How does a small protein grip a surface where oily side chains lie among flexible, positively charged lysines? That is the problem posed by this site on the bacterial ribosome hibernation promoting factor. Much of it is loop, and a binder has to cover its phenylalanines and leucines without stranding nearby charges away from water.

The target sequence is: MNIQITSRKFKAKDSLKDYIYAEVGALDRLNDGINDIEVILSFENLKDSTKIAEIILPIPGKVLTAKENSDDFKKSVSAAVTKIEKQLSKIKTKVVDGKRSDRVERAAVSEEPPVVSPEEEEEEE

The starting minibinder, 91 residues long, is: SYIKIYKELFKKEGPLPVAKKLIDNLSPKQTIKVLESLKDDDNYSINLQQVLFYLALKRGYSDDEAYKYVESFDYDEDKLLEEIKKLLAQQ

In silico complex, binder last:
Amino acid sequence: MNIQITSRKFKAKDSLKDYIYAEVGALDRLNDGINDIEVILSFENLKDSTKIAEIILPIPGKVLTAKENSDDFKKSVSAAVTKIEKQLSKIKTKVVDGKRSDRVERAAVSEEPPVVSPEEEEEEE
Amino acid sequence: SYIKIYKELFKKEGPLPVAKKLIDNLSPKQTIKVLESLKDDDNYSINLQQVLFYLALKRGYSDDEAYKYVESFDYDEDKLLEEIKKLLAQQ
Repeated sequence: MNIQITSRKFKAKDSLKDYIYAEVGALDRLNDGINDIEVILSFENLKDSTKIAEIILPIPGKVLTAKENSDDFKKSVSAAVTKIEKQLSKIKTKVVDGKRSDRVERAAVSEEPPVVSPEEEEEEE
Repeated sequence: SYIKIYKELFKKEGPLPVAKKLIDNLSPKQTIKVLESLKDDDNYSINLQQVLFYLALKRGYSDDEAYKYVESFDYDEDKLLEEIKKLLAQQ
């Protein structure tokens, strides 16, 4: 599974990229049709809740999207992942020998993202 | 303290309105202390860009000119902070 992170008009810190890789990467366990995920980070200058995360997830026959904003990029990412998870749960449940982790696994990923030398990926508009 | 107040504002509000409040209400020294306190925040690059953007606007740049000026620092946090310090010293 490939995760492409685009930050519009800023450089995402390594801790944020690590959080995204961990949180978004966990979606792979929910559907075996996931090959590529695009995560777009942006911000608004003038309003509260200015940190925007958009997830674009193509799967066979459909493109799932979620766009969330908050005062913190990590919160926005987690909210967008949750929305994608709900959309995935409405699609035929895939058969996976490993069972899905419940919210305990998800909470651990959300609260303690790995802080390791992440790869920075930038796409310009 | 003013440092704690502005750190919370940068978390909760749009970065440009906070940049305006910061520049308009604090001395150059106080401004720099607030910005240095934000160094570990995930939003540091954004906060520095908006402060520099507002400083450019105050110097008569159009929105487009200010945007291009800020972008010329390639989102580099060290370069952005040094330019902000330079402009504040000229006041």

Every structure and binding verdict here is a prediction, untested by experiment.

## I46M

Does binding get worse or better with the I46M mutant? Worse, the prediction says. Binder Ile46, on helix 4, nestles against the target's Phe10, Phe43 and Phe73. With methionine there, the binder has no reliable modelled position. Both side chains are hydrophobic, so this aromatic cluster probably prefers isoleucine's compact, branched shape to a longer, floppier one.

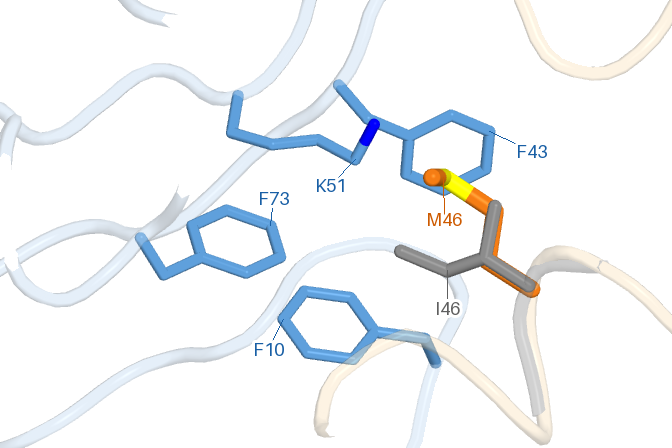
I46M is overlaid on the parent's pose, with the old side chain gray, the new one orange, and target Phe10, Phe43, Lys51 and Phe73 blue. Only one of the repeated predictions is pictured each time, with dashes for its possible hydrogen bonds; the text counts only contacts that most of the models share.

## D42S and D74W

Would the D42S, D74W mutant bind more weakly than the parent sequence, or more strongly? More weakly, by prediction. In a binder loop, Asp42 hydrogen-bonds to target Ser15 and forms a salt bridge with Lys74, despite the target's like-charged Asp72 nearby. Binder Asp74, also in a loop, makes no lasting contact. The mutant cannot be placed with confidence. Losing the salt bridge is a plausible cause, though the tryptophan may contribute.

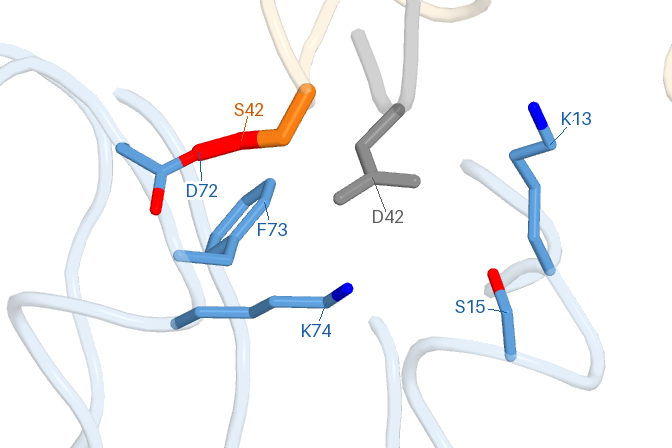
D42S is shown with target Ser15, Asp72 and Lys74.

## E13Y and I46R

Any binding penalty from E13Y with I46R? Yes, a predicted penalty. Binder Glu13, in a loop, only grazes target Lys47, Asp48 and Lys51, whereas arginine at 46 would bring a long, charged chain to the target's phenylalanines. That mismatch looks the likelier cause, but the mutant's pose is too uncertain to confirm it.

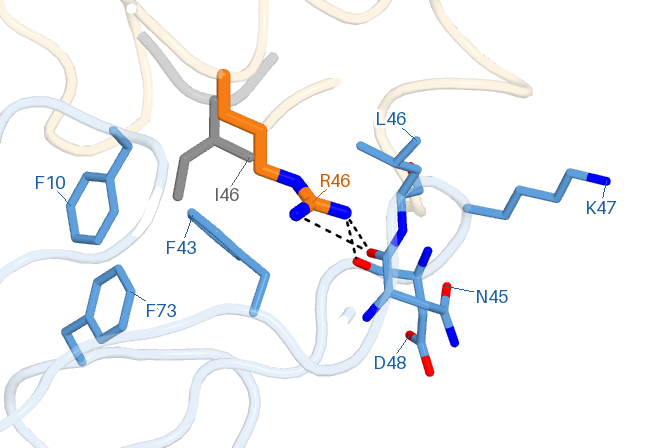
I46R is shown with target Phe10, Phe43, Phe73 and the Asn45 to Asp48 stretch.

## P17D and Q50Y

How does predicted affinity change with P17D and Q50Y? It holds about steady, so the parent sequence stays. On binder helix 4, Gln50 hydrogen-bonds to target Asn45, and tyrosine rests against that residue instead. On helix 2, Pro17 brushes target Asn45 and Leu46, while aspartate keeps no regular contact. One modest interaction seems to replace another.

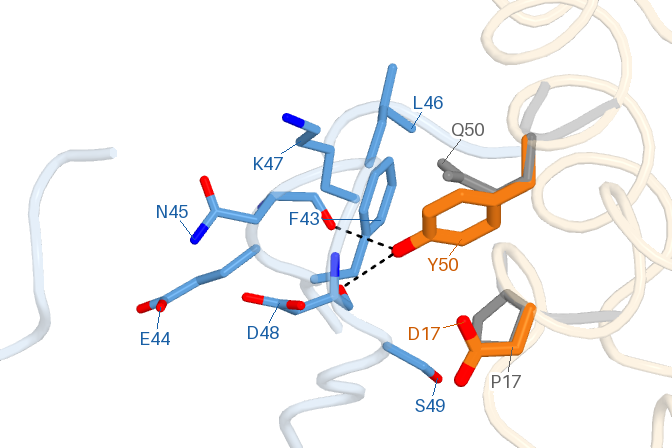
Q50Y and P17D are shown with target Phe43 through Ser49, the parent binder overlaid on the mutant's pose.

## D41W and I46S

Can you tell whether binding gets worse or better with D41W and I46S? Worse, as modelled. Binder loop residue Asp41 hardly reaches target Lys13, so little contact is at stake there. Serine at 46, however, is small and polar, and would probably leave the target's phenylalanines poorly covered. No dependable pose emerges, and either mutation could be responsible.

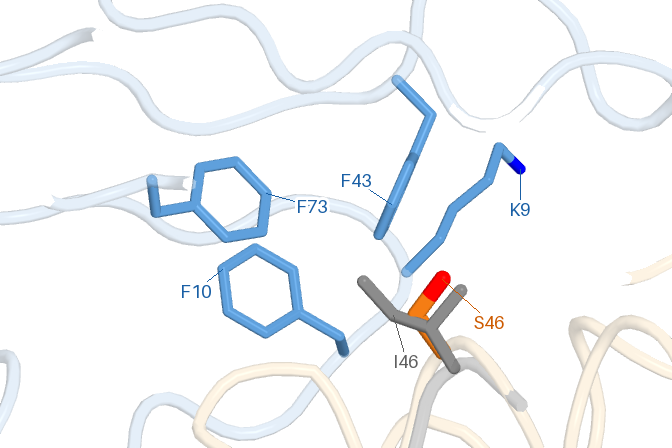
I46S is shown with target Lys9, Phe10, Phe43 and Phe73.

## K39E and S45L

Would K39E with S45L bind more weakly or more strongly than the parent sequence? Weaker binding is predicted. Binder Lys39, on helix 3, skims target Lys13, and Ser45, on helix 4, skims target Phe10 and Lys11. An acid near lysine and a leucine near phenylalanine both sound sensible, yet the mutant's placement is uncertain. These light contacts do not explain the result.

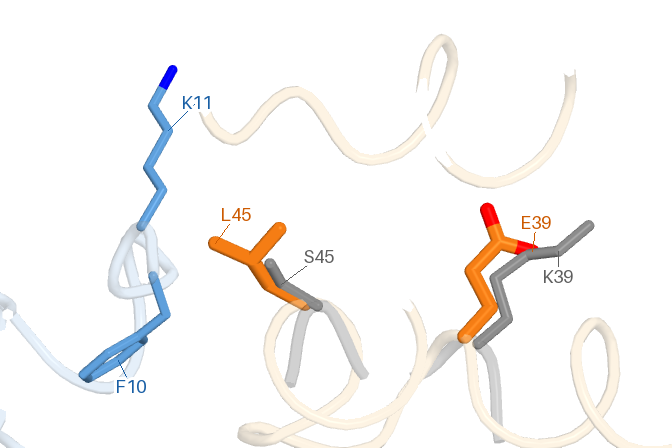
S45L and K39E are shown with target Phe10 and Lys11.

## D41V and Q49F

Is there a binding penalty from D41V and Q49F? Yes, one is expected. Binder Gln49, on helix 4, hydrogen-bonds to the backbone of target Lys9, which a phenylalanine side chain cannot do. That may be why the mutant finds no convincing pose, although valine also removes a binder charge on the fringe of target Lys13.

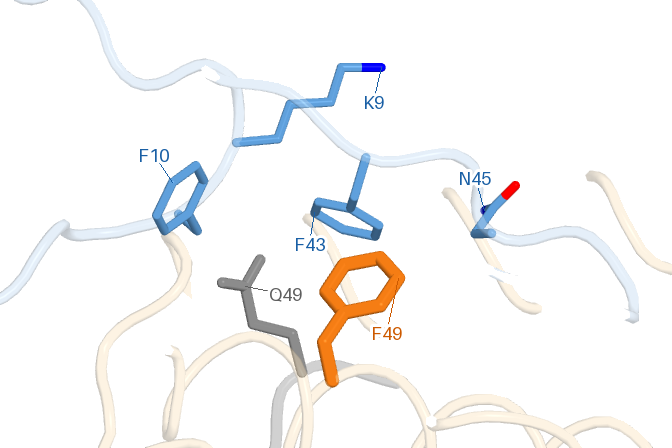
Q49F is shown with target Lys9, Phe10, Phe43 and Asn45.

## S45E and Y75D

What happens to predicted affinity with S45E and Y75D? It falls. Binder Tyr75 reaches from a loop to lie against target Lys9 and Phe10, while Ser45 lightly meets target Phe10 and Lys11. With both turned acidic, the binder has no trustworthy placement. Negative charge near lysines may be poor compensation for a lost aromatic ring.

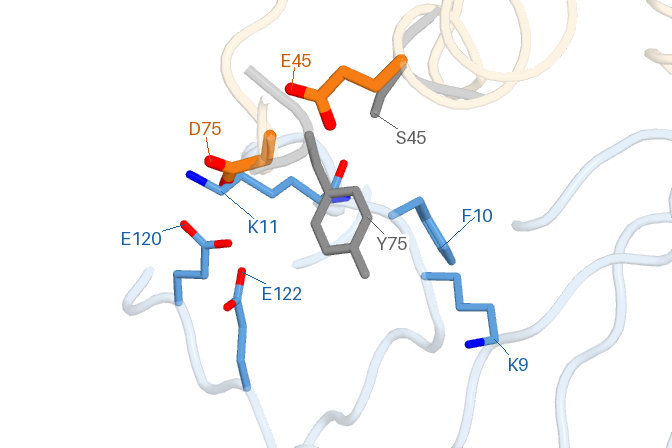
Y75D and S45E are overlaid on the parent's pose, with target Lys9, Phe10 and Lys11.

## D42H and I46E

Is binding worse or better with D42H and I46E? Worse, according to the prediction. Histidine removes the binder acid that pairs with target Lys74, and glutamate offers a charge to the target's three phenylalanines. Either could account for the unresolved pose. The starting design remains the parent sequence.

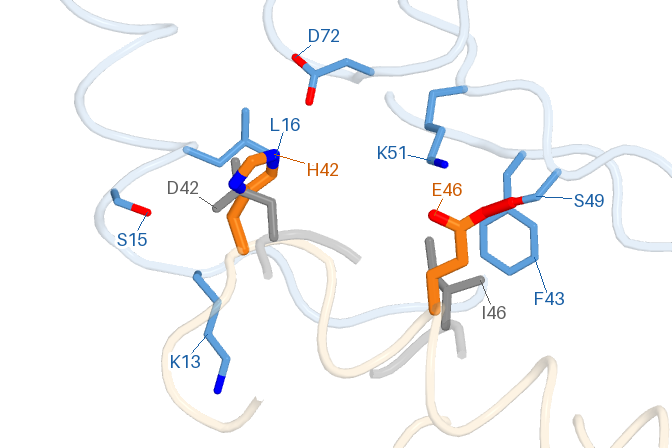
D42H and I46E are shown with target Ser15, Phe43, Lys51 and Asp72.

## Q50I

Would the Q50I mutant bind more weakly than the parent sequence, or more strongly? Far more strongly, as computed, and it becomes the parent sequence. Binder position 50 gives up its hydrogen bond to target Asn45 and settles against Leu46.

The pose shifts too. Binder Pro15, Leu16 and Ser45 now lean on target Asp48, Lys47 and Phe10, respectively, while binder Tyr67 loses its hydrogen bond to target Lys9. Matching isoleucine to leucine probably buries oily surface and lets the binder seat more snugly.

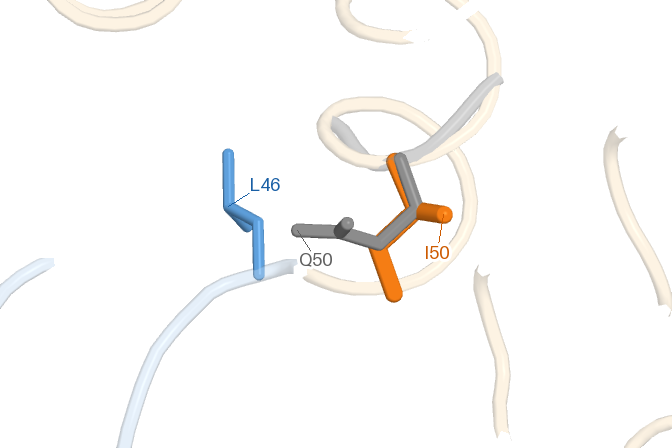
Q50I is shown with target Leu46, the earlier binder overlaid on the mutant's pose.

## I46V and E77R

Any binding penalty from I46V and E77R? Yes, a large predicted one. Binder Ile46 now touches target Lys51 as well as the phenylalanines, and valine is one carbon smaller. Glu77, on binder helix 6, lies against target Lys11 and forms a salt bridge with Lys13, so arginine would turn attraction into repulsion. The pose becomes unreliable, perhaps for both reasons.

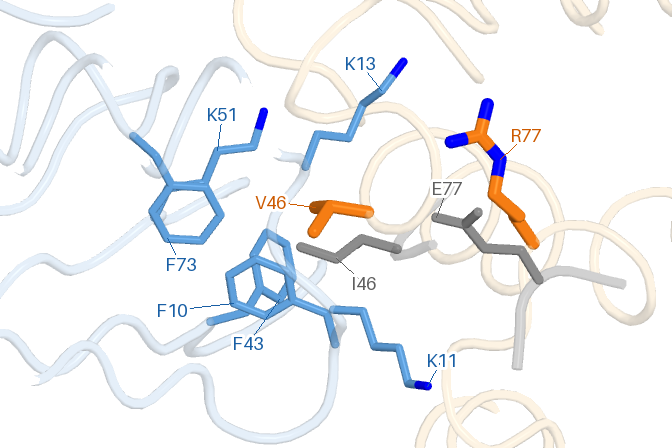
I46V and E77R are shown with target Phe10, Lys11, Lys13, Phe43, Lys51 and Phe73.

## I50Y and F53Y

How does predicted affinity respond to I50Y and F53Y? It drops. Binder position 50 leaves target Leu46 for Phe43 and Asn45, hydrogen-bonding to the latter. Phe53, also on binder helix 4, covers target Leu46 and Lys47, but its tyrosine replacement holds no stable contact.

The binder moves, gaining backbone hydrogen bonds from its Lys11 and Lys12 to target Ser49 and from its Gly14 to target Lys47. Its Pro15 and Leu16 lose their packing on that stretch. The added hydrogen bonds apparently fail to repay the lost packing.

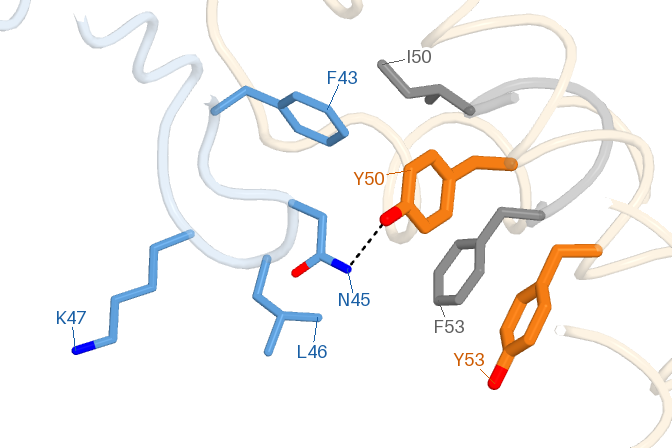
I50Y and F53Y are shown with target Phe43, Asn45, Leu46 and Lys47.

## L16E and I50W

Does binding get worse or better with L16E and I50W? Far worse, by prediction. Binder Leu16, on helix 2, lies along target Lys47, and Ile50 meets target Leu46. The mutant cannot be reliably positioned. Tryptophan may be too bulky, and glutamate may sacrifice useful packing, but the pair cannot separate those explanations.

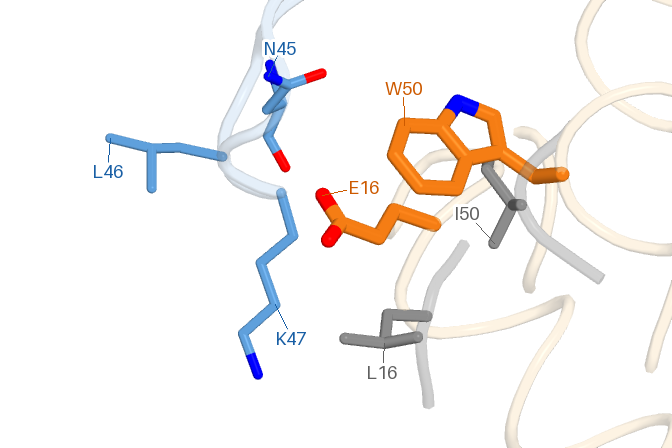
I50W and L16E are shown with target Asn45, Leu46 and Lys47.

## S45K and E71Q

Would S45K with E71Q weaken or strengthen the parent sequence's binding? It is predicted to weaken it greatly. Binder Ser45 touches target Phe10 and Lys11 and hydrogen-bonds to the latter's backbone. Glu71, on binder helix 5, forms a salt bridge with target Lys9. Adding a positive charge and removing a negative one beside these lysines plausibly explains why no firm pose remains.

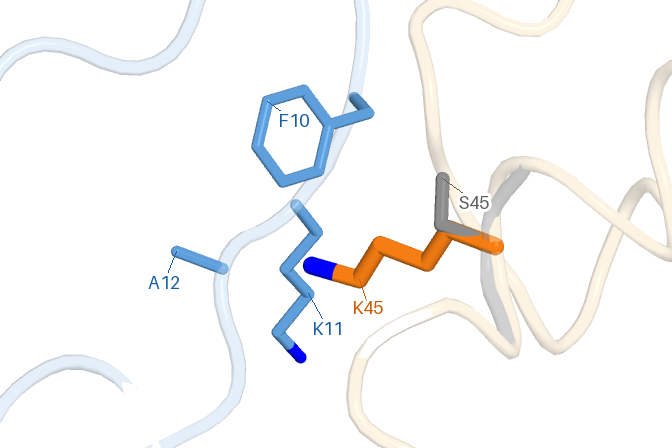
S45K is overlaid on the parent's pose, with target Phe10, Lys11 and Ala12.

## G14S and N43D

Any binding penalty from G14S and N43D? None; the prediction is a bonus, and both mutations are kept. Each lies in a binder loop. Asn43 only grazes target Lys51 and Phe73, but aspartate presses against Lys51 and forms a salt bridge. Position 14 merely trades a faint touch on target Ser49 for one on Lys47.

The new charge pair is the likelier contributor, though it is not tested alone. Meanwhile, binder Ser45 lacks its earlier packing on target Phe10, and binder Ile46 releases target Lys51.

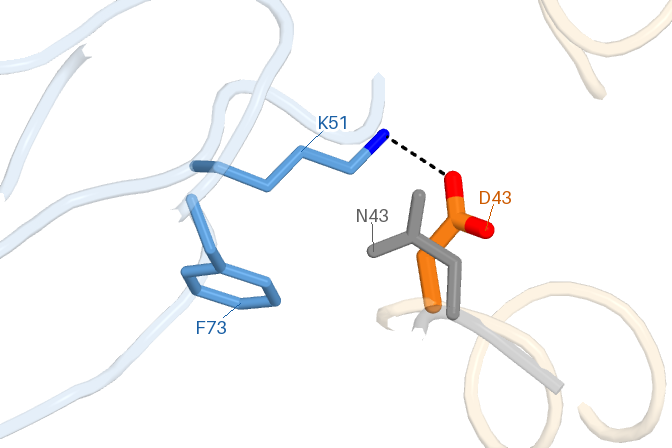
N43D is shown with target Lys51 and Phe73.

## K20Q and S45N

What do K20Q and S45N do to predicted affinity? It rises, and both join the parent sequence. Binder position 45 exchanges a hydrogen bond to the backbone of target Lys11 for packing against Phe10, while binder Pro15 lets go of target Asp48. Position 20, on binder helix 2, has no persistent contact before or after. The Phe10 contact may help, as may carrying less positive charge toward a lysine-rich site.

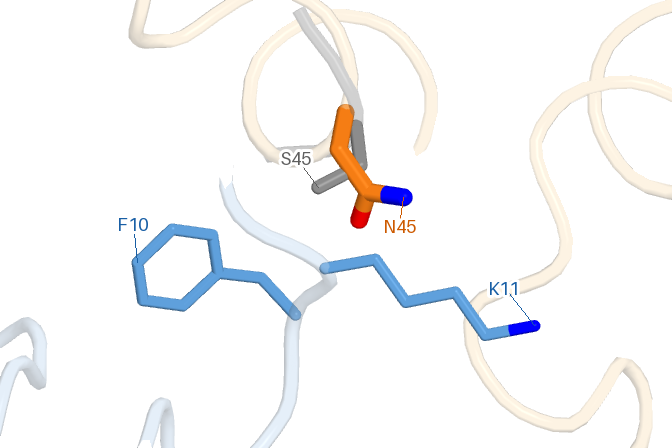
S45N is shown with target Phe10 and Lys11.

## What the target wants

The best design carries G14S, K20Q, N43D, S45N and Q50I. Its interface is confidently modelled, and its predicted binding is far better than the starting design's.

Its sequence is: SYIKIYKELFKKESPLPVAQKLIDNLSPKQTIKVLESLKDDDDYNINLQIVLFYLALKRGYSDDEAYKYVESFDYDEDKLLEEIKKLLAQQ

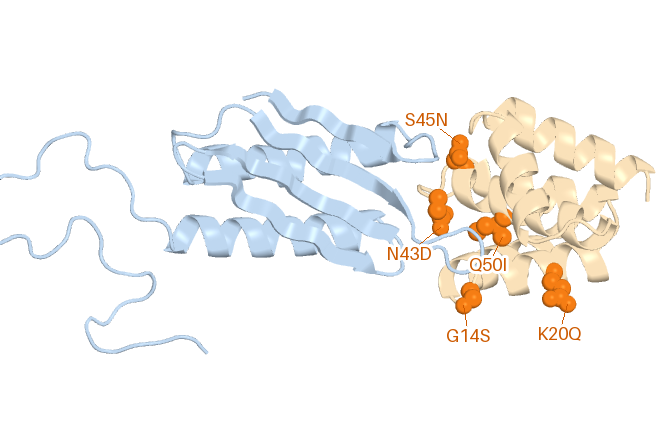
The final complex shows the target in pale blue and the binder in pale orange, with side chains that differ from the start as orange spheres.

The predictions favor a hydrophobic centre on binder helix 4: isoleucine at 46 against target Phe10, Phe43 and Phe73, with isoleucine at 50 and phenylalanine at 53 against target Leu46. The two isoleucines have the cleanest evidence, since single mutations test them. Beside them, binder Asn45 and Tyr75 cover target Phe10, and binder Gln49 hydrogen-bonds to the backbone of target Lys9.

Around that centre, they favor acids that reach particular lysines. Binder Asp42, Asp43, Asp63, Glu71 and Glu77 pair with target Lys74, Lys51, Lys47, Lys9 and Lys13, respectively.

They disfavor replacing binder Ile46, swapping Ile50 for a large aromatic, removing paired acids, facing the lysines with positive charge, and trading the packing of binder Leu16 or Tyr75 for an acid. Most of these cautions come from double mutants, so the blame on any one mutation remains an inference.